Designing a minibinder for a ubiquinone-binding protein

The target is a ubiquinone-binding protein from Gammaproteobacteria.

Target sequence: MRHINRSALVPYDPERAFNLVDDVANYASFLPWCTESRVDSRSQHLVEATLVLAGPGVKQSFSTANQRFPYERIELRLLNGPFDRLDGIWTFDRLGDEGCKITLDLSFELNNGLLDQAFGRLFGLAADRLVTAFTDQLDQQYERL

Starting binder: SEEEKKEKEKEMLERLEEYMEYYEKAMEVVKKKMEKVREEGGEDEEEELEELEEEEKELRKQFKNAQRMYKIVEKKLLQ

The two are predicted to dock like this:
């Protein structure tokens, strides 16, 4: 079982941060190693989505169910993919009127297969850099001059 | 009330100062790790230094973000 806990402070409110993370269809446009992203279904409180990650010698998809709690958190769990387990929580803590602390808590367990281990390493690397990628994208969309 | 809002803003400035101090100290720890890697050398020295340099860059960005948030809250407090 691997655990990733990453956080960042951004000078953008939780609504902006939450909405960026919730826009799964846009992930492939700015996330490293994500070559495809789509929303399979969306309701008021639940998004089901599929991502394709790619790296040297590895290309693999996985799907998650993302339980939405606007604008406080997104809880994600595995629907399909080469993991025994995948669970995560995005948290968006308000810091004043115009700031936010974004936190990702992610737990996952690799399958025992060799190809699944290679994907697990790619996923771990991608997840380690995920918060930074979102903060960079927030800057690109909302940075004031 | 207006007084309550200003007190919460002062508390937020203190929290942001604590974040800035945390990030400064974290960057110092990373710099010390880089010094140790350079002193010891080894087969993986270049790769290890690249990873630490990326970590320091991200910590510096977090420090700058905390500074930007501090200025925003400070401006509101002075209004």
């Amino acid at each position: 079982m691997r655990h990733i806990n990453r956080s960042a402070l951004v000078p953008y409110d939780p609504e902006r941060a939450f909405n960026l993370v919730d826009d799964v269809a846009n992930y492939a446009s700015f996330l490293p190693w994500c070559t495809e992203s789509r929303v399979d279904s969306r309701s008021q409180h639940l998004v089901e989505a599929t991502l394709v990650l790619a790296g040297p010698g590895v290309k693999q998809s996985f799907s998650t169910a993302n339980q939405r709690f606007p604008y406080e958190r997104i809880e994600l769990r595995l629907l399909n993919g080469p993991f025994d387990r995948l669970d995560g929580i995005w948290t968006f803590d308000r810091l004043g009127d115009e700031g936010c602390k974004i936190t990702l808590d992610l737990s996952f367990e690799l399958n025992n297969g060799l190809l699944d281990q290679a994907f697990g390493r790619l996923f771990g690397l991608a997840a380690d850099r995920l918060v930074t990628a979102f903060t960079d994208q927030l800057d690109q969309q909302y940075e004031r001059l | 009330s207006e007084e309550e809002k200003k007190e919460k803003e002062k508390e937020m400035l203190e929290r942001l100062e604590e974040y800035m101090e945390y990030y400064e100290k974290a960057m110092e720890v990373v710099k010390k790790k880089m010094e140790k890697v350079r002193e010891e050398g080894g087969e993986d020295e270049e790769e290890e230094l690249e990873e630490l340099e990326e970590e320091e860059k991200e910590l510096r960005k977090q420090f700058k973000n905390a500074q930007r948030m501090y200025k925003i809250v400070e401006k509101k407090l002075l209004q």

All structures and binding outcomes here are computer predictions rather than measurements.

1. What happens with threonine in place of Lys61 and leucine in place of Gln62, both on the binder's second helix? Lys61 forms salt bridges with target Asp136 and Asp139 and hydrogen-bonds to Thr135. Gln62 rests on target Ala8 and hydrogen-bonds to the Leu9 backbone. Prediction: The variant ranks worse than the starting design, which remains the incumbent. It has no reliable bound position, perhaps because threonine lacks the charge and leucine the hydrogen-bonding group.

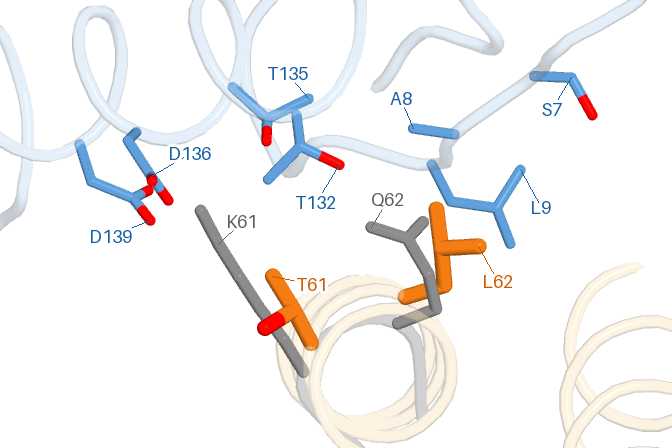
Leu62 and Thr61, overlaid on the earlier pose, near target Leu9, Asp136 and Asp139, with old side chains gray, new ones orange and target residues blue. The close-ups each come from a single predicted structure, whose polar contacts are dashed; the discussion ignores those that don't recur across predictions.

2. What about valine in place of Lys61 and histidine in place of Lys76? These second-helix lysines pair with separate acidic patches on the target: Lys61 with Asp136 and Asp139, Lys76 with Asp97 and Glu98. Prediction: The pair is expected to hurt, and the model cannot place the binder with confidence. Valine is neutral and histidine mostly so, which suggests lost charge pairing at either site.

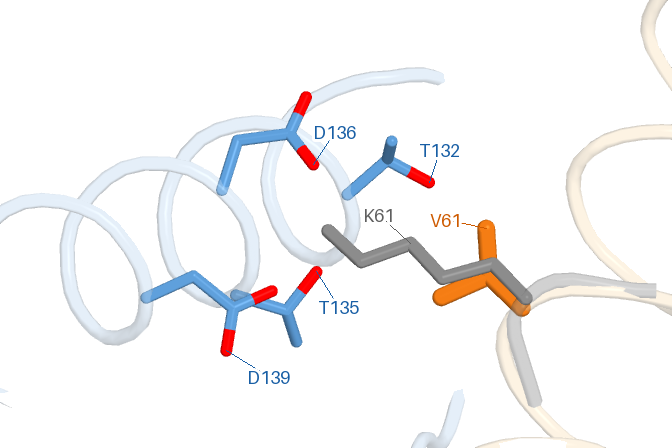
Valine in place of Lys61, overlaid on the earlier pose, near target Asp136 and Asp139.

3. How does the binder fare with alanine in place of Met12 and asparagine in place of Arg68? Met12, on the first helix, touches target Leu95. Arg68, on the second, lies against target Pro11, hydrogen-bonds to Tyr12 and pairs with Asp139. Prediction: It ranks about the same, so the incumbent stays. Ala12 still reaches Leu95, while Asn68 makes no lasting contact. Arg68's interactions appear dispensable.

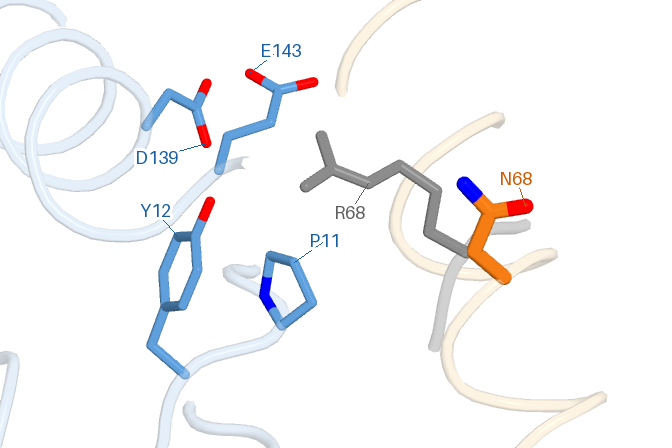
Asparagine in place of Arg68, near target Pro11, Tyr12 and Asp139.

4. What follows from glutamine in place of Glu58, leucine in place of Lys61 and isoleucine in place of Lys76? Glu58, on the second helix, leans on target Thr132, and the lysines meet the target's acidic patches. Prediction: These edits are predicted to weaken binding and are dropped. The binding geometry is uncertain. Hydrocarbon side chains plausibly make poor partners for carboxylates, though no single edit can be blamed.

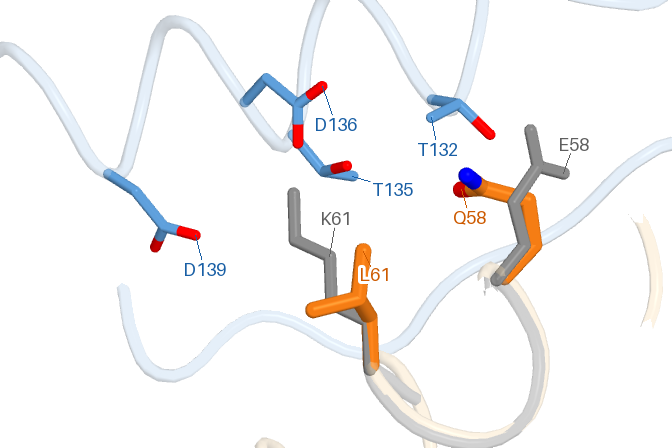
Leu61 and Gln58, overlaid on the earlier pose, near target Thr132, Asp136 and Asp139.

5. What is the effect of tryptophan in place of Tyr19, arginine in place of Glu58 and proline in place of Lys76? Tyr19, on the first helix, sits against target Leu9. Glu58 touches target Thr132, and Lys76 pairs with Asp97 and Glu98. Prediction: The variant ranks worse than the incumbent, with no dependable pose. Proline removes a charge and may disrupt the helix end, and tryptophan may be too bulky, but the effects cannot be separated.

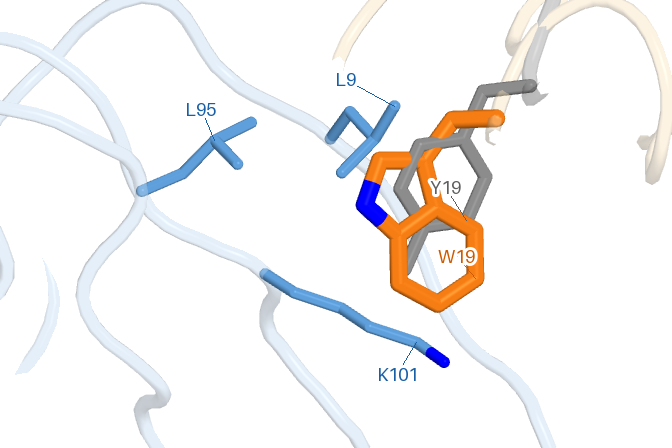
Tryptophan in place of Tyr19, near target Leu9, Leu95 and Lys101.

6. What does methionine in place of Arg15 do? This first-helix arginine only grazes target Leu95. Prediction: By the model, the variant is less likely to bind, and it is set aside. No clear bound arrangement emerges, and so faint an original contact does not explain the loss.

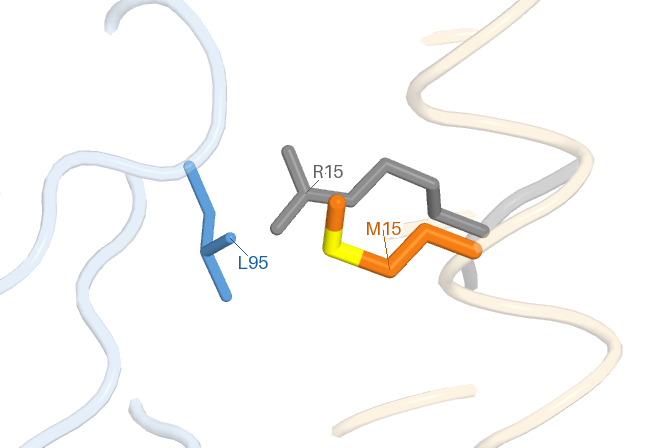
Methionine in place of Arg15, near target Leu95.

7. What about leucine in place of Arg15 with arginine in place of Lys76? Arg15 brushes target Leu95, while Lys76 pairs with Asp97 and Glu98 in the adjoining loop. Prediction: This is expected to be a weaker binder than the incumbent, and its placement is uncertain. Position 76 keeps its charge, so the previous trial makes the loss of Arg15 a reasonable suspect.

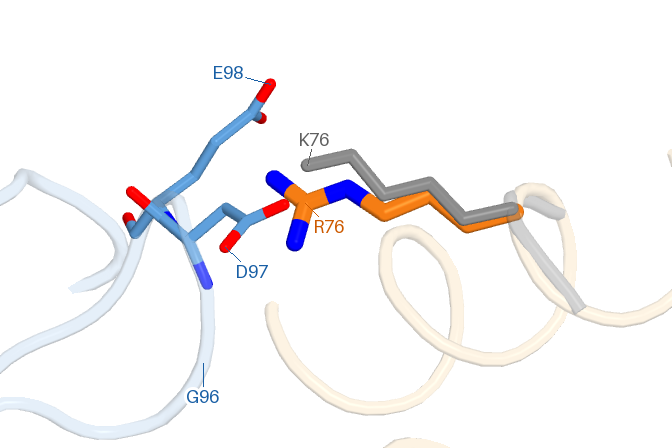
Arginine in place of Lys76, overlaid on the earlier pose, near target Asp97 and Glu98.

8. What happens with glutamine in place of Glu48 and leucine in place of Met69, both on the second helix? Glu48 has no regular contact with the target, whereas Met69 lies among target Leu9, Val10, Pro11, Leu95 and Gly99. Prediction: The variant ranks better and becomes the incumbent. Gln48 also makes no lasting contact, Leu69 nestles against Pro11 and Gly99, and binder Tyr19 now reaches target Lys101. Leucine's less flexible side chain may suit this nonpolar patch, although neither edit is tried alone.

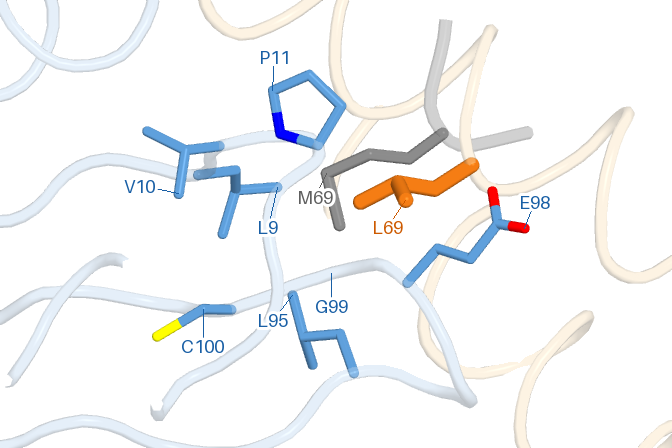
Leucine in place of Met69, near target Pro11, Leu95 and Gly99.

9. How do histidine in place of Tyr19 and tryptophan in place of Lys76 affect the new incumbent? Here Tyr19 covers target Leu9, Leu95 and Lys101, and Lys76 pairs with Asp97. Prediction: The variant ranks far worse and is discarded, having no convincing pose. The smaller, more polar histidine probably covers the leucines poorly, and tryptophan cannot form a salt bridge. Either could be responsible.

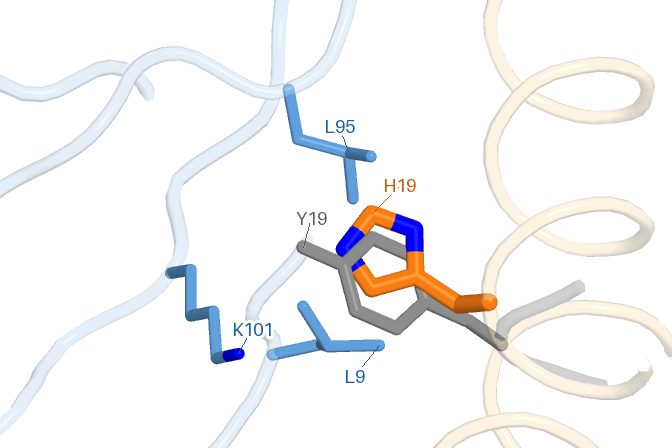
Histidine in place of Tyr19, near target Leu9, Leu95 and Lys101.

10. What does proline in place of Leu69 do? The leucine fits against target Pro11 and Gly99. Prediction: The edit is predicted to weaken binding greatly, so the incumbent stands. The model finds no trustworthy docking position. Proline lacks a backbone amide hydrogen and likely distorts the helix just where it meets the target.

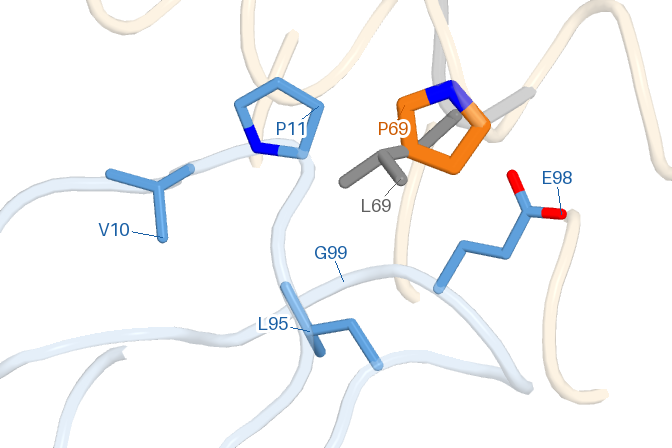
Proline in place of Leu69, overlaid on the earlier pose, near target Pro11 and Gly99.

11. What follows from serine in place of Lys61 and leucine in place of Gln62? Lys61 engages target Thr135, Asp136 and Asp139, while Gln62 touches Ala8 and hydrogen-bonds to the Leu9 backbone. Prediction: The variant is far less likely to bind, by the model, and is not kept. Its pose is unresolved. As in the first trial, losing the charge, the backbone hydrogen bond or both could account for this.

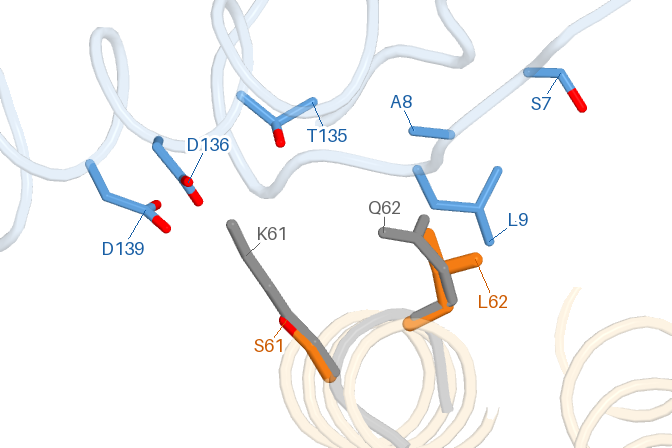
Leu62 and Ser61, overlaid on the earlier pose, near target Leu9, Asp136 and Asp139.

12. What about valine in place of Tyr19 and tryptophan in place of Leu69? Tyr19 spans target Leu9, Leu95 and Lys101, and Leu69 meets Pro11 and Gly99. Prediction: The pair is expected to hurt badly, leaving the incumbent in place. No reliable complex emerges. Valine may be too short and tryptophan too large, so keeping these positions hydrophobic seems not to be enough.

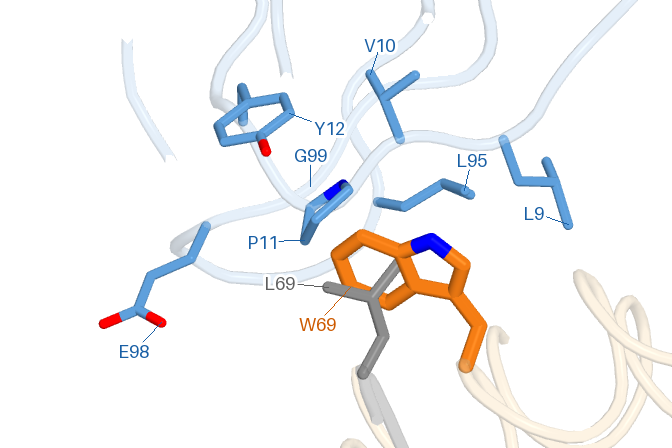
Tryptophan in place of Leu69, near target Pro11, Leu95 and Gly99.

13. What is the effect of glutamate in place of Gln62? The glutamine lies on target Ala8 and hydrogen-bonds to the backbone of Leu9. Prediction: The variant ranks far worse than the incumbent and cannot be placed confidently. Glutamate has nearly the same shape, so chemistry is the likely cause: it cannot donate a hydrogen bond, and its charge would be costly to bury against the target's strand.

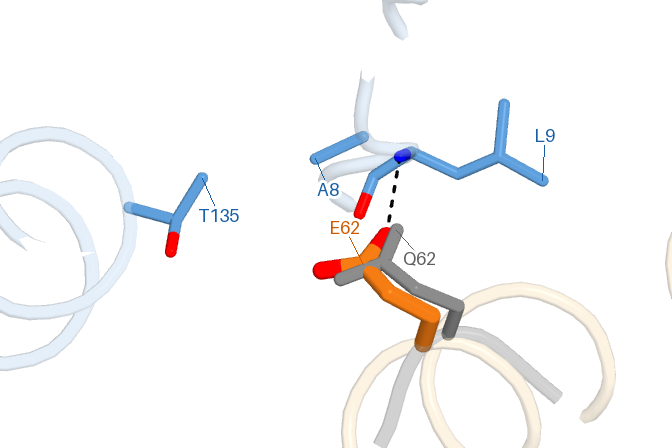
Glutamate in place of Gln62, near target Ala8 and Leu9.

14. What happens with valine in place of Asn65? This second-helix asparagine hydrogen-bonds to the backbone of target Leu9 and touches Leu9 and Pro11. Prediction: The variant is expected to be a much stronger binder and takes over as the incumbent. Val65 presses against Leu9, Val10 and Pro11. Its backbone hydrogen bond is gone, as is the one from binder Lys61 to target Thr135, but nonpolar packing on this stretch apparently outweighs those losses.

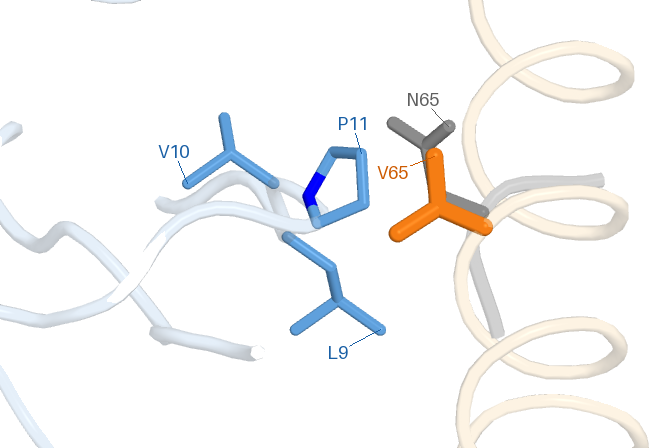
Valine in place of Asn65, near target Leu9, Val10 and Pro11.

15. How does the binder fare with aspartate in place of Met12, glycine in place of Glu18 and serine in place of Gln62? Met12 touches target Leu95, and Glu18, also on the first helix, makes no lasting contact. Gln62 rests on target Ala8 and Leu9 and hydrogen-bonds to the Leu9 backbone. Prediction: The variant ranks better, and all three edits pass into the incumbent. Asp12 skims target Gly96, Gly18 remains out of contact, and Ser62 keeps both the hydrogen bond and the packing with Leu9. Binder Arg15 gains a hydrogen bond to the target's Arg94 backbone, binder Leu16 meets Leu95, and binder Glu58 touches Thr132. The helices may be seated more snugly, but the credit cannot be divided.

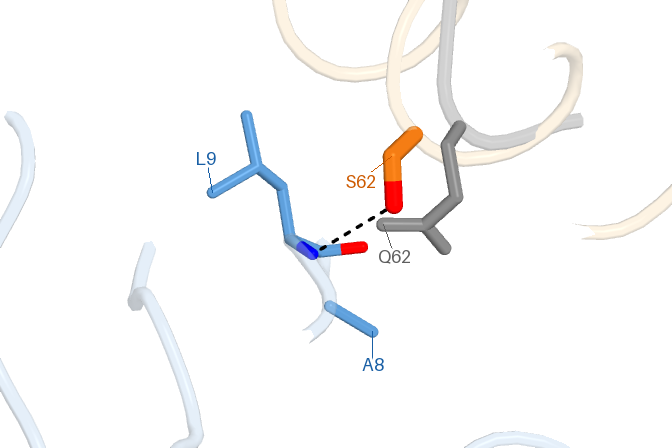
Serine in place of Gln62, near target Ala8 and Leu9.

16. What does leucine in place of Arg68 do? In the incumbent, the arginine lies against target Pro11. Prediction: The edit is expected to make little difference and is not adopted. Leu68 only brushes target Pro11 and Arg144. Together with the earlier asparagine variant, this suggests a tolerant position at the rim.

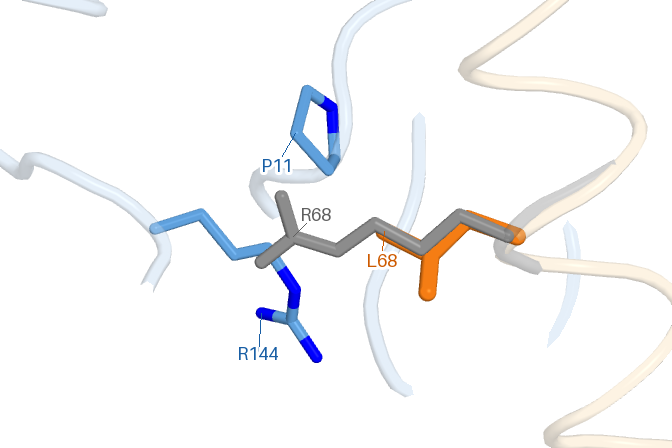
Leucine in place of Arg68, near target Pro11 and Arg144.

The best design overall comes from trial 15. It carries Asp12, Gly18, Gln48, Ser62, Val65 and Leu69, ranks far better than the start, and has a confidently predicted interface.

Final binder: SEEEKKEKEKEDLERLEGYMEYYEKAMEVVKKKMEKVREEGGEDEEEQLEELEEEEKELRKSFKVAQRLYKIVEKKLLQ

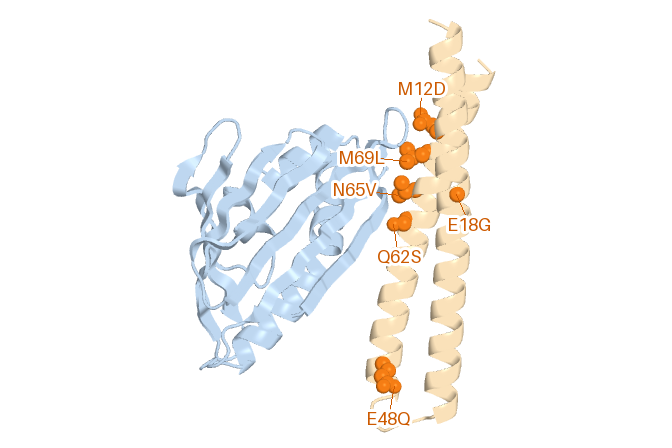
The whole final complex, with the target pale blue, the binder pale orange and side chains that differ from the start as orange spheres.

What does this target want from a binder? The predictions favor a well-fitted nonpolar core over target Leu9, Val10, Pro11, Leu95 and Gly99. Valine at binder position 65 has the clearest support, as a large predicted gain from a lone edit. Leu69, Tyr19, Tyr23 and Leu16 complete the core, with Ile72 against target Glu98. At position 62, the favored designs have a neutral side chain, serine or glutamine, that hydrogen-bonds to the target's Leu9 backbone.

Around that core, the predictions favor keeping binder Arg15, which ends up bonded to the target's Arg94 backbone. They also favor Lys61 facing target Asp136 and Asp139, and Lys76 facing Asp97, although neither lysine is ever changed alone. Binder positions 12 and 68 appear more forgiving.

The model disfavors proline at 69, glutamate at 62 and methionine at 15, each tried alone. On the weaker evidence of combined edits, it also disfavors tryptophan at 69, leucine at 62 or 15, and the tested replacements for Tyr19.